Mutating a nanobody against a bacterial DUF6883 protein

Our target was a bacterial protein containing a DUF6883 domain. The site was an acidic helical face, flanked by loops and strands, and the binder was a nanobody of 113 residues. All structures and binding effects here were computed rather than measured, and they may be mistaken.

The target sequence: MILPRSAEAVIDLTKLCDYCLNSEHPRGKHKARVFESSIGMTADHAEELSALILDGIRLGECYAGVEDMYGIRYFVDFTLHFREAAAEIRTAWIVRKSEGFPRLTTCYLK

The starting nanobody: DVQLQASGGGSVQAGGSLRLSCVASQNIFSKYASGWYRQVPGSQRERVALIGKKSINYAGSVEGRFTISRDNAKNSIYLQMNNLKPEDSAVYYCRAVGYRQYWGQGTQVTVSS

The two are predicted to dock like this:
């Protein structure tokens, strides 16, 4: 399936530069280090990662997750190309009942 | 709200050059990833070039022939297209990605053999 309302998806850049790509983050550091070691992507590339994710989720395989009182969660997986490298990325999303559009919760290379 | 205006398209013979321009109504290109996309009828829009704070990425089919650049003082990005081929014919759109996505209206590029 395709992520519902994927064209309206939003990404908070601080989620990327302060967490997903932050090699010093207490919970995210191991995943951030994989971005750098696998494809050379660091927090300096947060804007590019955001654009690449928004492109990839338009075609990527979407898996519905848990629905709770806050909304429905989804995963979208796709091949991320950066410079000469490629890796499989998992992106996690929430569609909050109050918003209706997908909002990125996290991402990491598989 | 942010408006993007693309221009510079036209008709050209294969091997020729064109320069596309995209101007923003606000200063966004200094902060946000920006790029050029193209679409032929019946196909999905494809990424041509992406410029971020510290790097530039090109589609393989245009690398070495196209150059994206940014002029923050003019709130503009550009696409210099050299050695154009008939398969480069498409509507070209500029894009900026911040909290929201912003798209230009598109400019037609037609390359005849």
């Amino acid at each position: 399936m395709i992520l519902p309302r994927s064209a309206e998806a939003v990404i908070d850049l601080t989620k990327l530069c302060d967490y997903c790509l932050n090699s010093e983050h207490p919970r995210g550091k191991h995943k951030a280090r994989v971005f750098e070691s696998s494809i050379g992507m660091t927090a300096d590339h947060a804007e590019e990662l955001s654009a690449l994710i928004l492109d990839g989720i338009r075609l990527g395989e979407c898996y519905a997750g848990v629905e709770d009182m806050y909304g429905i969660r989804y995963f979208v997986d796709f091949t991320l190309h950066f410079r000469e490298a490629a890796a499989e990325i998992r992106t996690a999303w929430i569609v909050r009942k109050s918003e209706g559009f997908p909002r990125l919760t996290t991402c990491y290379l598989k | 709200d942010v408006q993007l205006q693309a221009s510079g398209g036209g008709s050209v013979q294969a091997g020729g050059s064109l320069r596309l321009s995209c101007v923003a109504s606000q200063n966004i290109f200094s902060k946000y990833a920006s790029g050029w996309y193209r679409q032929v009828p019946g196909s999905q829009r494809e990424r041509v070039a992406l410029i971020g704070k510290k790097s530039i990425n090109y589609a393989g089919s245009v690398e070495g022939r196209f150059t994206i650049s940014r002029d923050n003082a003019k709130n503009s990005i550009y696409l210099q297209m050299n050695n154009l081929k008939p398969e480069d014919s498409a509507v070209y759109y500029c894009r900026a990605v911040g909290y929201r996505q912003y798209w230009g209206q598109g400019t037609q590029v037609t390359v005849s053999s």

Numbering ran sequentially along each chain, without an antibody scheme. At the outset, the binder's CDR2 faced target Asp44, Glu47 and Glu48. Its framework residues Tyr37 and Arg47 met target Asp55, while CDR3 reached target Ala51, Leu54 and Ala7.

1. We began with Y32R in CDR1, where the binder's Tyr32 had no steady contact with the target. With this mutation, the predicted association deteriorated. The mutant could not be placed reliably on the target, and the contacts did not explain why. We kept the starting design.

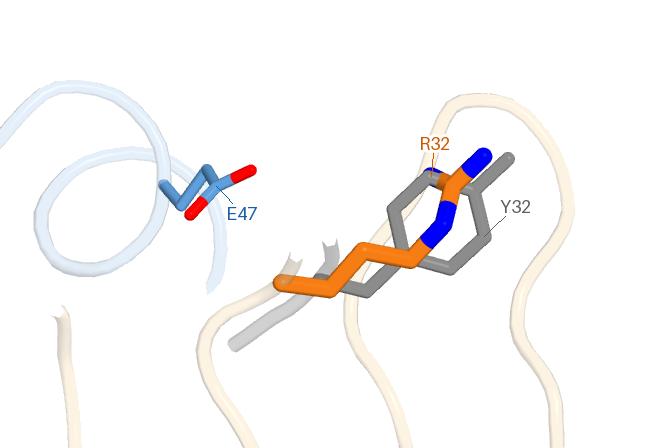
Y32R near target Glu47, with the old side chain in gray, the new one in orange and target residues in blue. Only one of the repeated predictions is pictured each time, with dashes for its possible hydrogen bonds; the description keeps to bonds found in a majority of the models.

2. Next came K31Y/S55N. The binder's Lys31, in CDR1, only grazed target Glu47, while Ser55, in CDR2, hydrogen-bonded to target Glu48. The predicted interface was far worse than that of the starting design, with no dependable binding arrangement. Losing a positive charge near an acidic surface or disturbing the hydrogen bond could each have mattered.

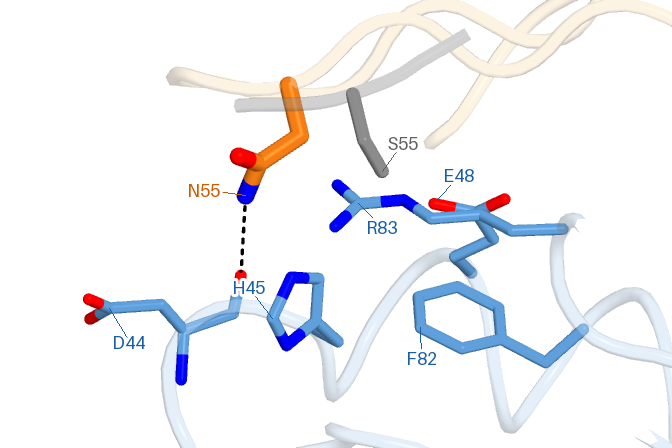
S55N with target Asp44, His45, Glu48, Phe82 and Arg83.

3. V97I enlarged a CDR3 valine that rested against target Ala51. In its presence, predicted binding was greatly diminished, and the complex became uncertain. Isoleucine adds just one carbon, so there may have been very little room against the helix.

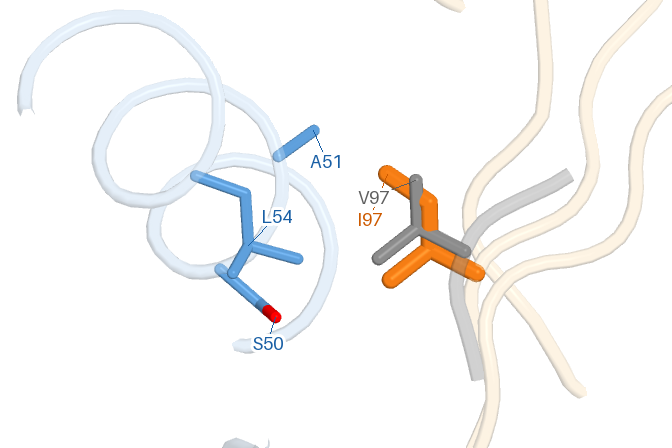
V97I with target Ser50, Ala51 and Leu54.

4. L50W replaced a CDR2 leucine nestled among target Glu48, Ala51 and Leu52. Modeling suggested that the binder lost much of its affinity, and no convincing complex emerged. The broad, rigid indole probably could not fit where leucine had.

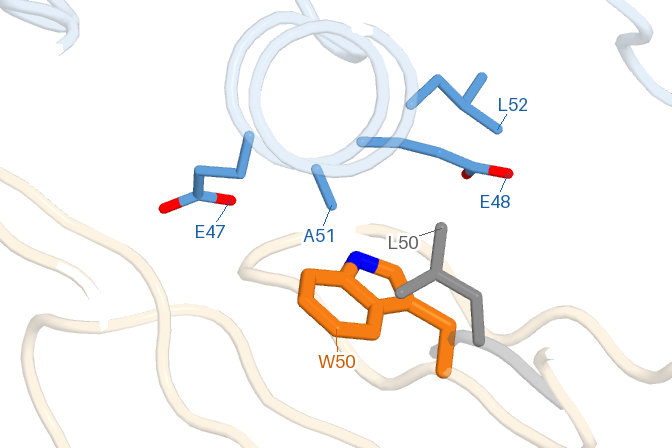
L50W with target Glu47, Glu48, Ala51 and Leu52.

5. L50H put histidine in place of the same leucine, against the same patch of helix. The predicted association deteriorated sharply, again without a reliable placement. Since this smaller, more polar ring also fared badly, the patch seemed to favor leucine's shape and nonpolar character.

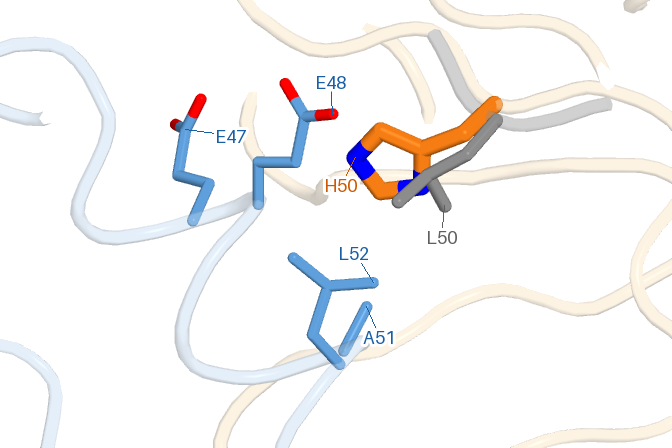
L50H with target Glu47, Glu48, Ala51 and Leu52.

6. A33H/K53D changed two binder residues touching target Glu47: Ala33 in CDR1, and Lys53 in CDR2, which formed a salt bridge with it. The computed interface was far worse, and the binder's position was unresolved. Aspartate would put a negative charge beside the glutamate, and histidine might crowd it, but we could not separate these effects.

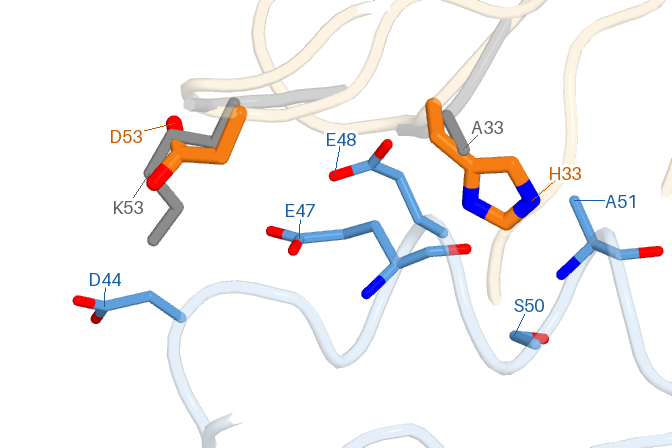
A33H/K53D laid onto the earlier design's pose, with target Asp44, Glu47, Glu48, Ser50 and Ala51.

7. G52T/K53R altered neighbors in CDR2, where Gly52 just brushed target Glu48 and Lys53 paired with target Glu47. With both mutations present, predicted binding was enhanced. Thr52 lay against both glutamates, while Arg53 kept the salt bridge and added a backbone hydrogen bond to Glu47, although binder Leu50 lost touch with target Leu52. Filling space while preserving the charge probably helped, though neither mutation could be credited alone. This became the best design so far.

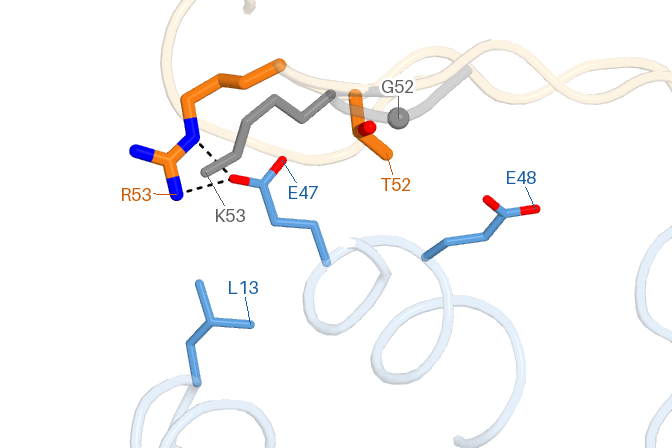
G52T/K53R with target Leu13, Glu47 and Glu48.

8. Y99S shortened a CDR3 tyrosine that leaned on target Val10 and hydrogen-bonded to target Arg103. Modeling suggested that the binder retained about the same affinity. Serine only skimmed target Ala9, Val10 and Ile11, while binder Val97 gained contact with target Leu54. The tyrosine's interactions thus seemed dispensable or offset, but with no clear gain we kept it.

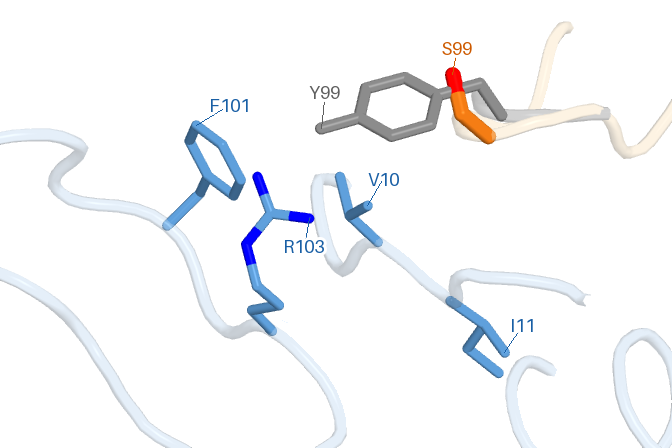
Y99S with target Val10, Ile11, Phe101 and Arg103.

9. S55H replaced the CDR2 serine that hydrogen-bonded to target Glu48. With this mutation, the predicted association improved greatly. His55 kept that bond and also settled against target Asp44, His45 and Glu48. Binder Thr52 gained a hydrogen bond to Glu48, while Ala33's contact and Arg53's backbone bond with target Glu47 were lost. The ring probably helped by covering more surface while still offering a hydrogen-bond donor. This was now the best design so far.

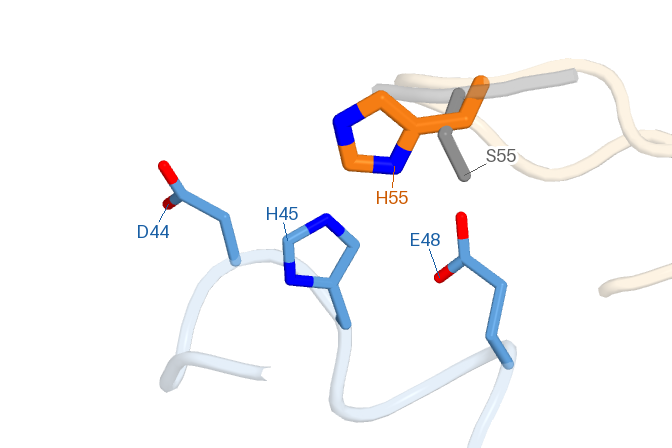
S55H with target Asp44, His45 and Glu48.

10. In T52S/Y99W, the outgoing Thr52 touched target Glu47 and Glu48 and hydrogen-bonded to the latter, while Tyr99 met target Val10 and Arg103. The predicted interface was worse than that of the best design so far. Ser52 kept the hydrogen bond but no longer fitted snugly against Glu48, and Trp99 hardly reached Val10. Binder Ala33 and Arg53 recovered their lost contacts with Glu47, apparently without compensating. Threonine's methyl group may have been missed, but the tryptophan could also have been responsible.

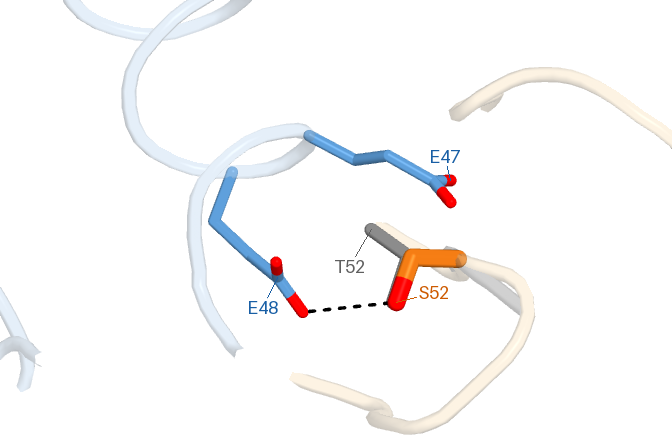
T52S with target Glu47 and Glu48.

11. N57K changed a CDR2 asparagine that by now made only glancing contact with target Glu48 and Phe82. In its presence, predicted binding was greatly diminished, and the mutant found no reliable position. Despite the nearby glutamate, a charged tip may have been unwelcome beside the phenylalanine and target Arg83.

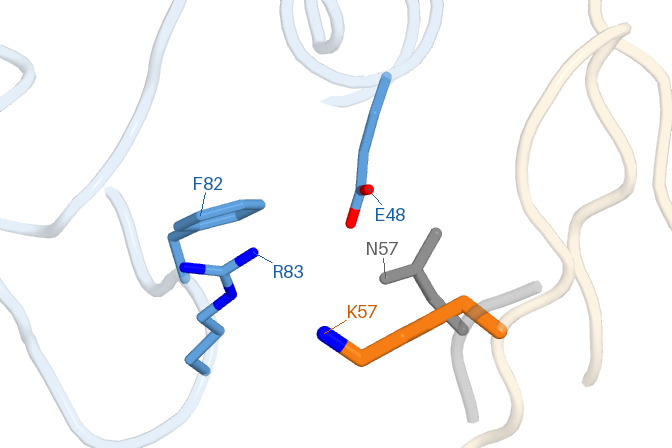
N57K with target Glu48, Phe82 and Arg83.

12. N57M replaced that same asparagine, loosely touching target Glu48 and Phe82, with methionine. Modeling suggested that the binder gained affinity. Met57 made firm contact with both residues. Methionine is long and flexible like lysine but uncharged, which probably suited the aromatic ring and the glutamate's carbon chain. We carried it forward in the best design so far.

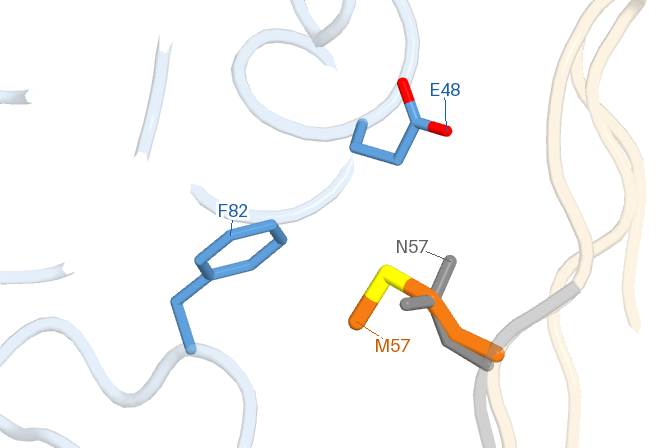
N57M with target Glu48 and Phe82.

13. L50R/H55F changed two CDR2 residues. Leu50 rested on target Glu48 and Ala51, and His55 lay against target Asp44, His45 and Glu48, hydrogen-bonding to the last. The predicted association deteriorated severely, leaving no trustworthy complex. Arginine brought charge to a position where other replacements had fared badly, and phenylalanine could not make histidine's hydrogen bond. Either might have been enough.

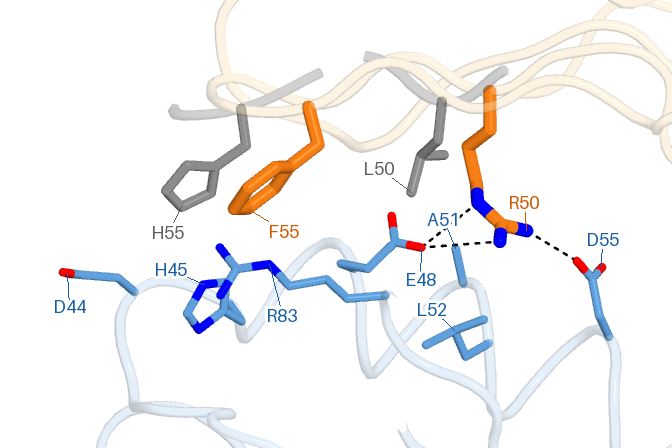
L50R/H55F with target Asp44, His45, Glu48, Ala51, Leu52, Asp55 and Arg83.

14. Y99E returned to the CDR3 tyrosine touching target Val10 and Arg103. The computed interface was about equal to that of the best design so far. Glu99 kept contact with Val10 and formed a backbone-to-backbone hydrogen bond with target Ile11, but sat near the like charge of target Asp12. Binder Gln101 also lost its bond to the backbone of target Ala7. Gains and losses may have canceled, and tyrosine stayed.

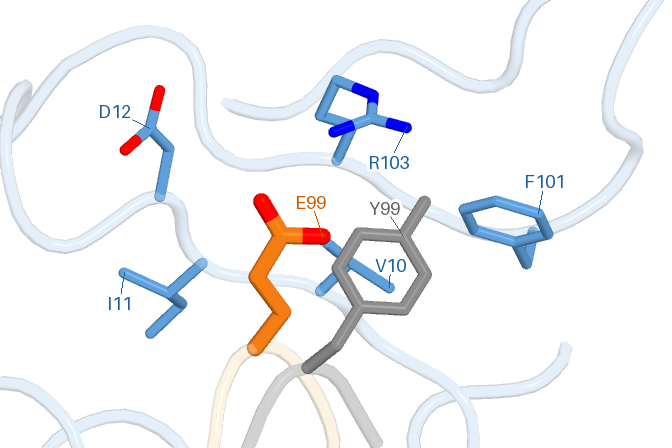
Y99E with target Val10, Ile11, Asp12, Phe101 and Arg103.

15. R95M removed a CDR3 arginine that formed a salt bridge with target Asp55. In its presence, predicted binding was essentially unaffected. Methionine made no steady contact, but binder Gln101 switched its hydrogen bond from target Ala7 to Asp55. Binder Val97 regained contact with target Ala51, and Tyr99 traded its bond to target Arg103 for a backbone bond with Ile11. This rearrangement may have made up for the salt bridge. We kept the arginine.

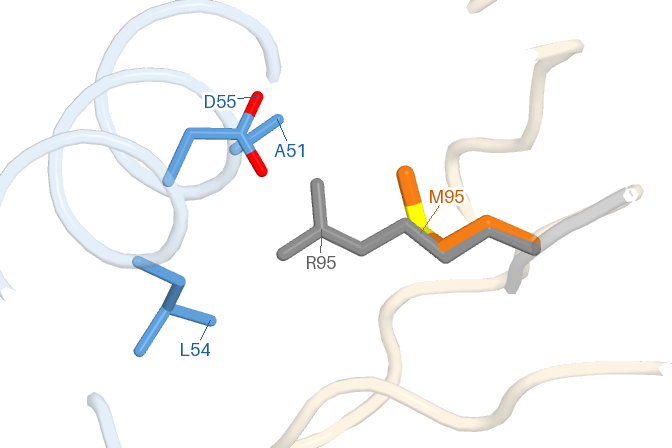
R95M with target Ala51, Leu54 and Asp55.

16. L50N/Y99Q replaced the binder's Leu50, against target Glu48 and Ala51, and Tyr99, against target Val10 and Arg103. Modeling suggested a large loss of affinity, and the binder could not be positioned with confidence. Because position 99 had tolerated serine and glutamate, the polar asparagine at position 50 was the likelier cause, though it was not tested alone.

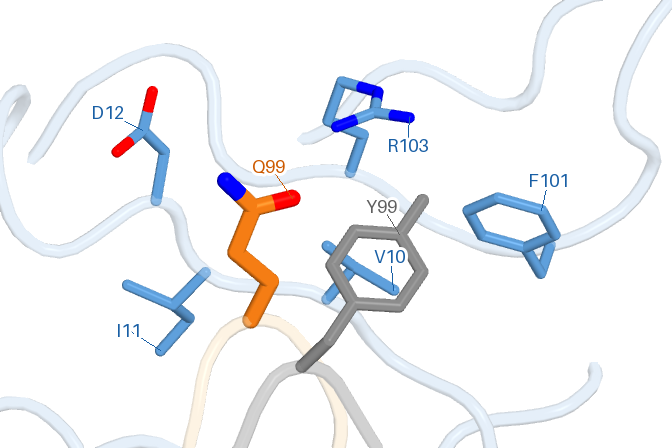
Y99Q with target Val10, Ile11, Asp12, Phe101 and Arg103.

The best design overall was mutant 12, carrying G52T/K53R/S55H/N57M, all in CDR2. It was predicted to bind far better than the starting nanobody, with a confidently modeled interface.

The final sequence: DVQLQASGGGSVQAGGSLRLSCVASQNIFSKYASGWYRQVPGSQRERVALITRKHIMYAGSVEGRFTISRDNAKNSIYLQMNNLKPEDSAVYYCRAVGYRQYWGQGTQVTVSS

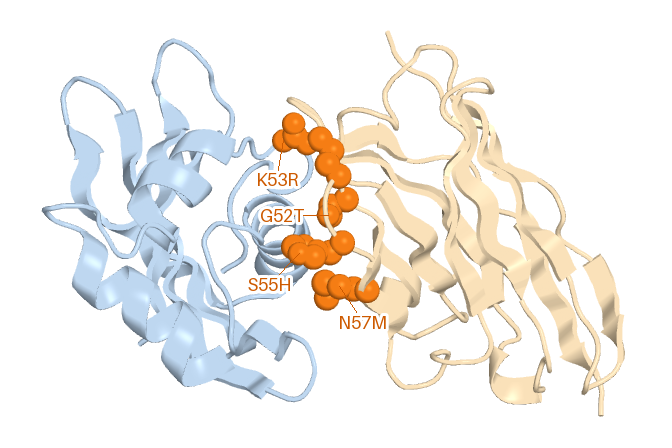
The whole final complex, with the target in pale blue, the binder in pale orange and the side chains that differ from the start as orange spheres.

So what did this target want? The predictions favored a CDR2 fitted closely around the target's Asp44, Glu47 and Glu48. On the binder, that meant leucine at 50, threonine at 52, a positive charge at 53, histidine at 55 for both surface contact and hydrogen bonding, and uncharged methionine at 57 against target Phe82. Binder Lys54 paired with target Asp44, and Tyr37 and Arg47 held target Asp55, although their importance went untested. In CDR3, positions 95 and 99 tolerated some substitutions without a predicted gain.

The predictions argued against replacing the binder's Leu50 with rings or polar residues, enlarging Val97, or placing an acid at 53, the last seen only in a double mutant. They also argued against adding positive charge merely because the site was acidic, since arginine at 32 and lysine at 57 both weakened predicted binding.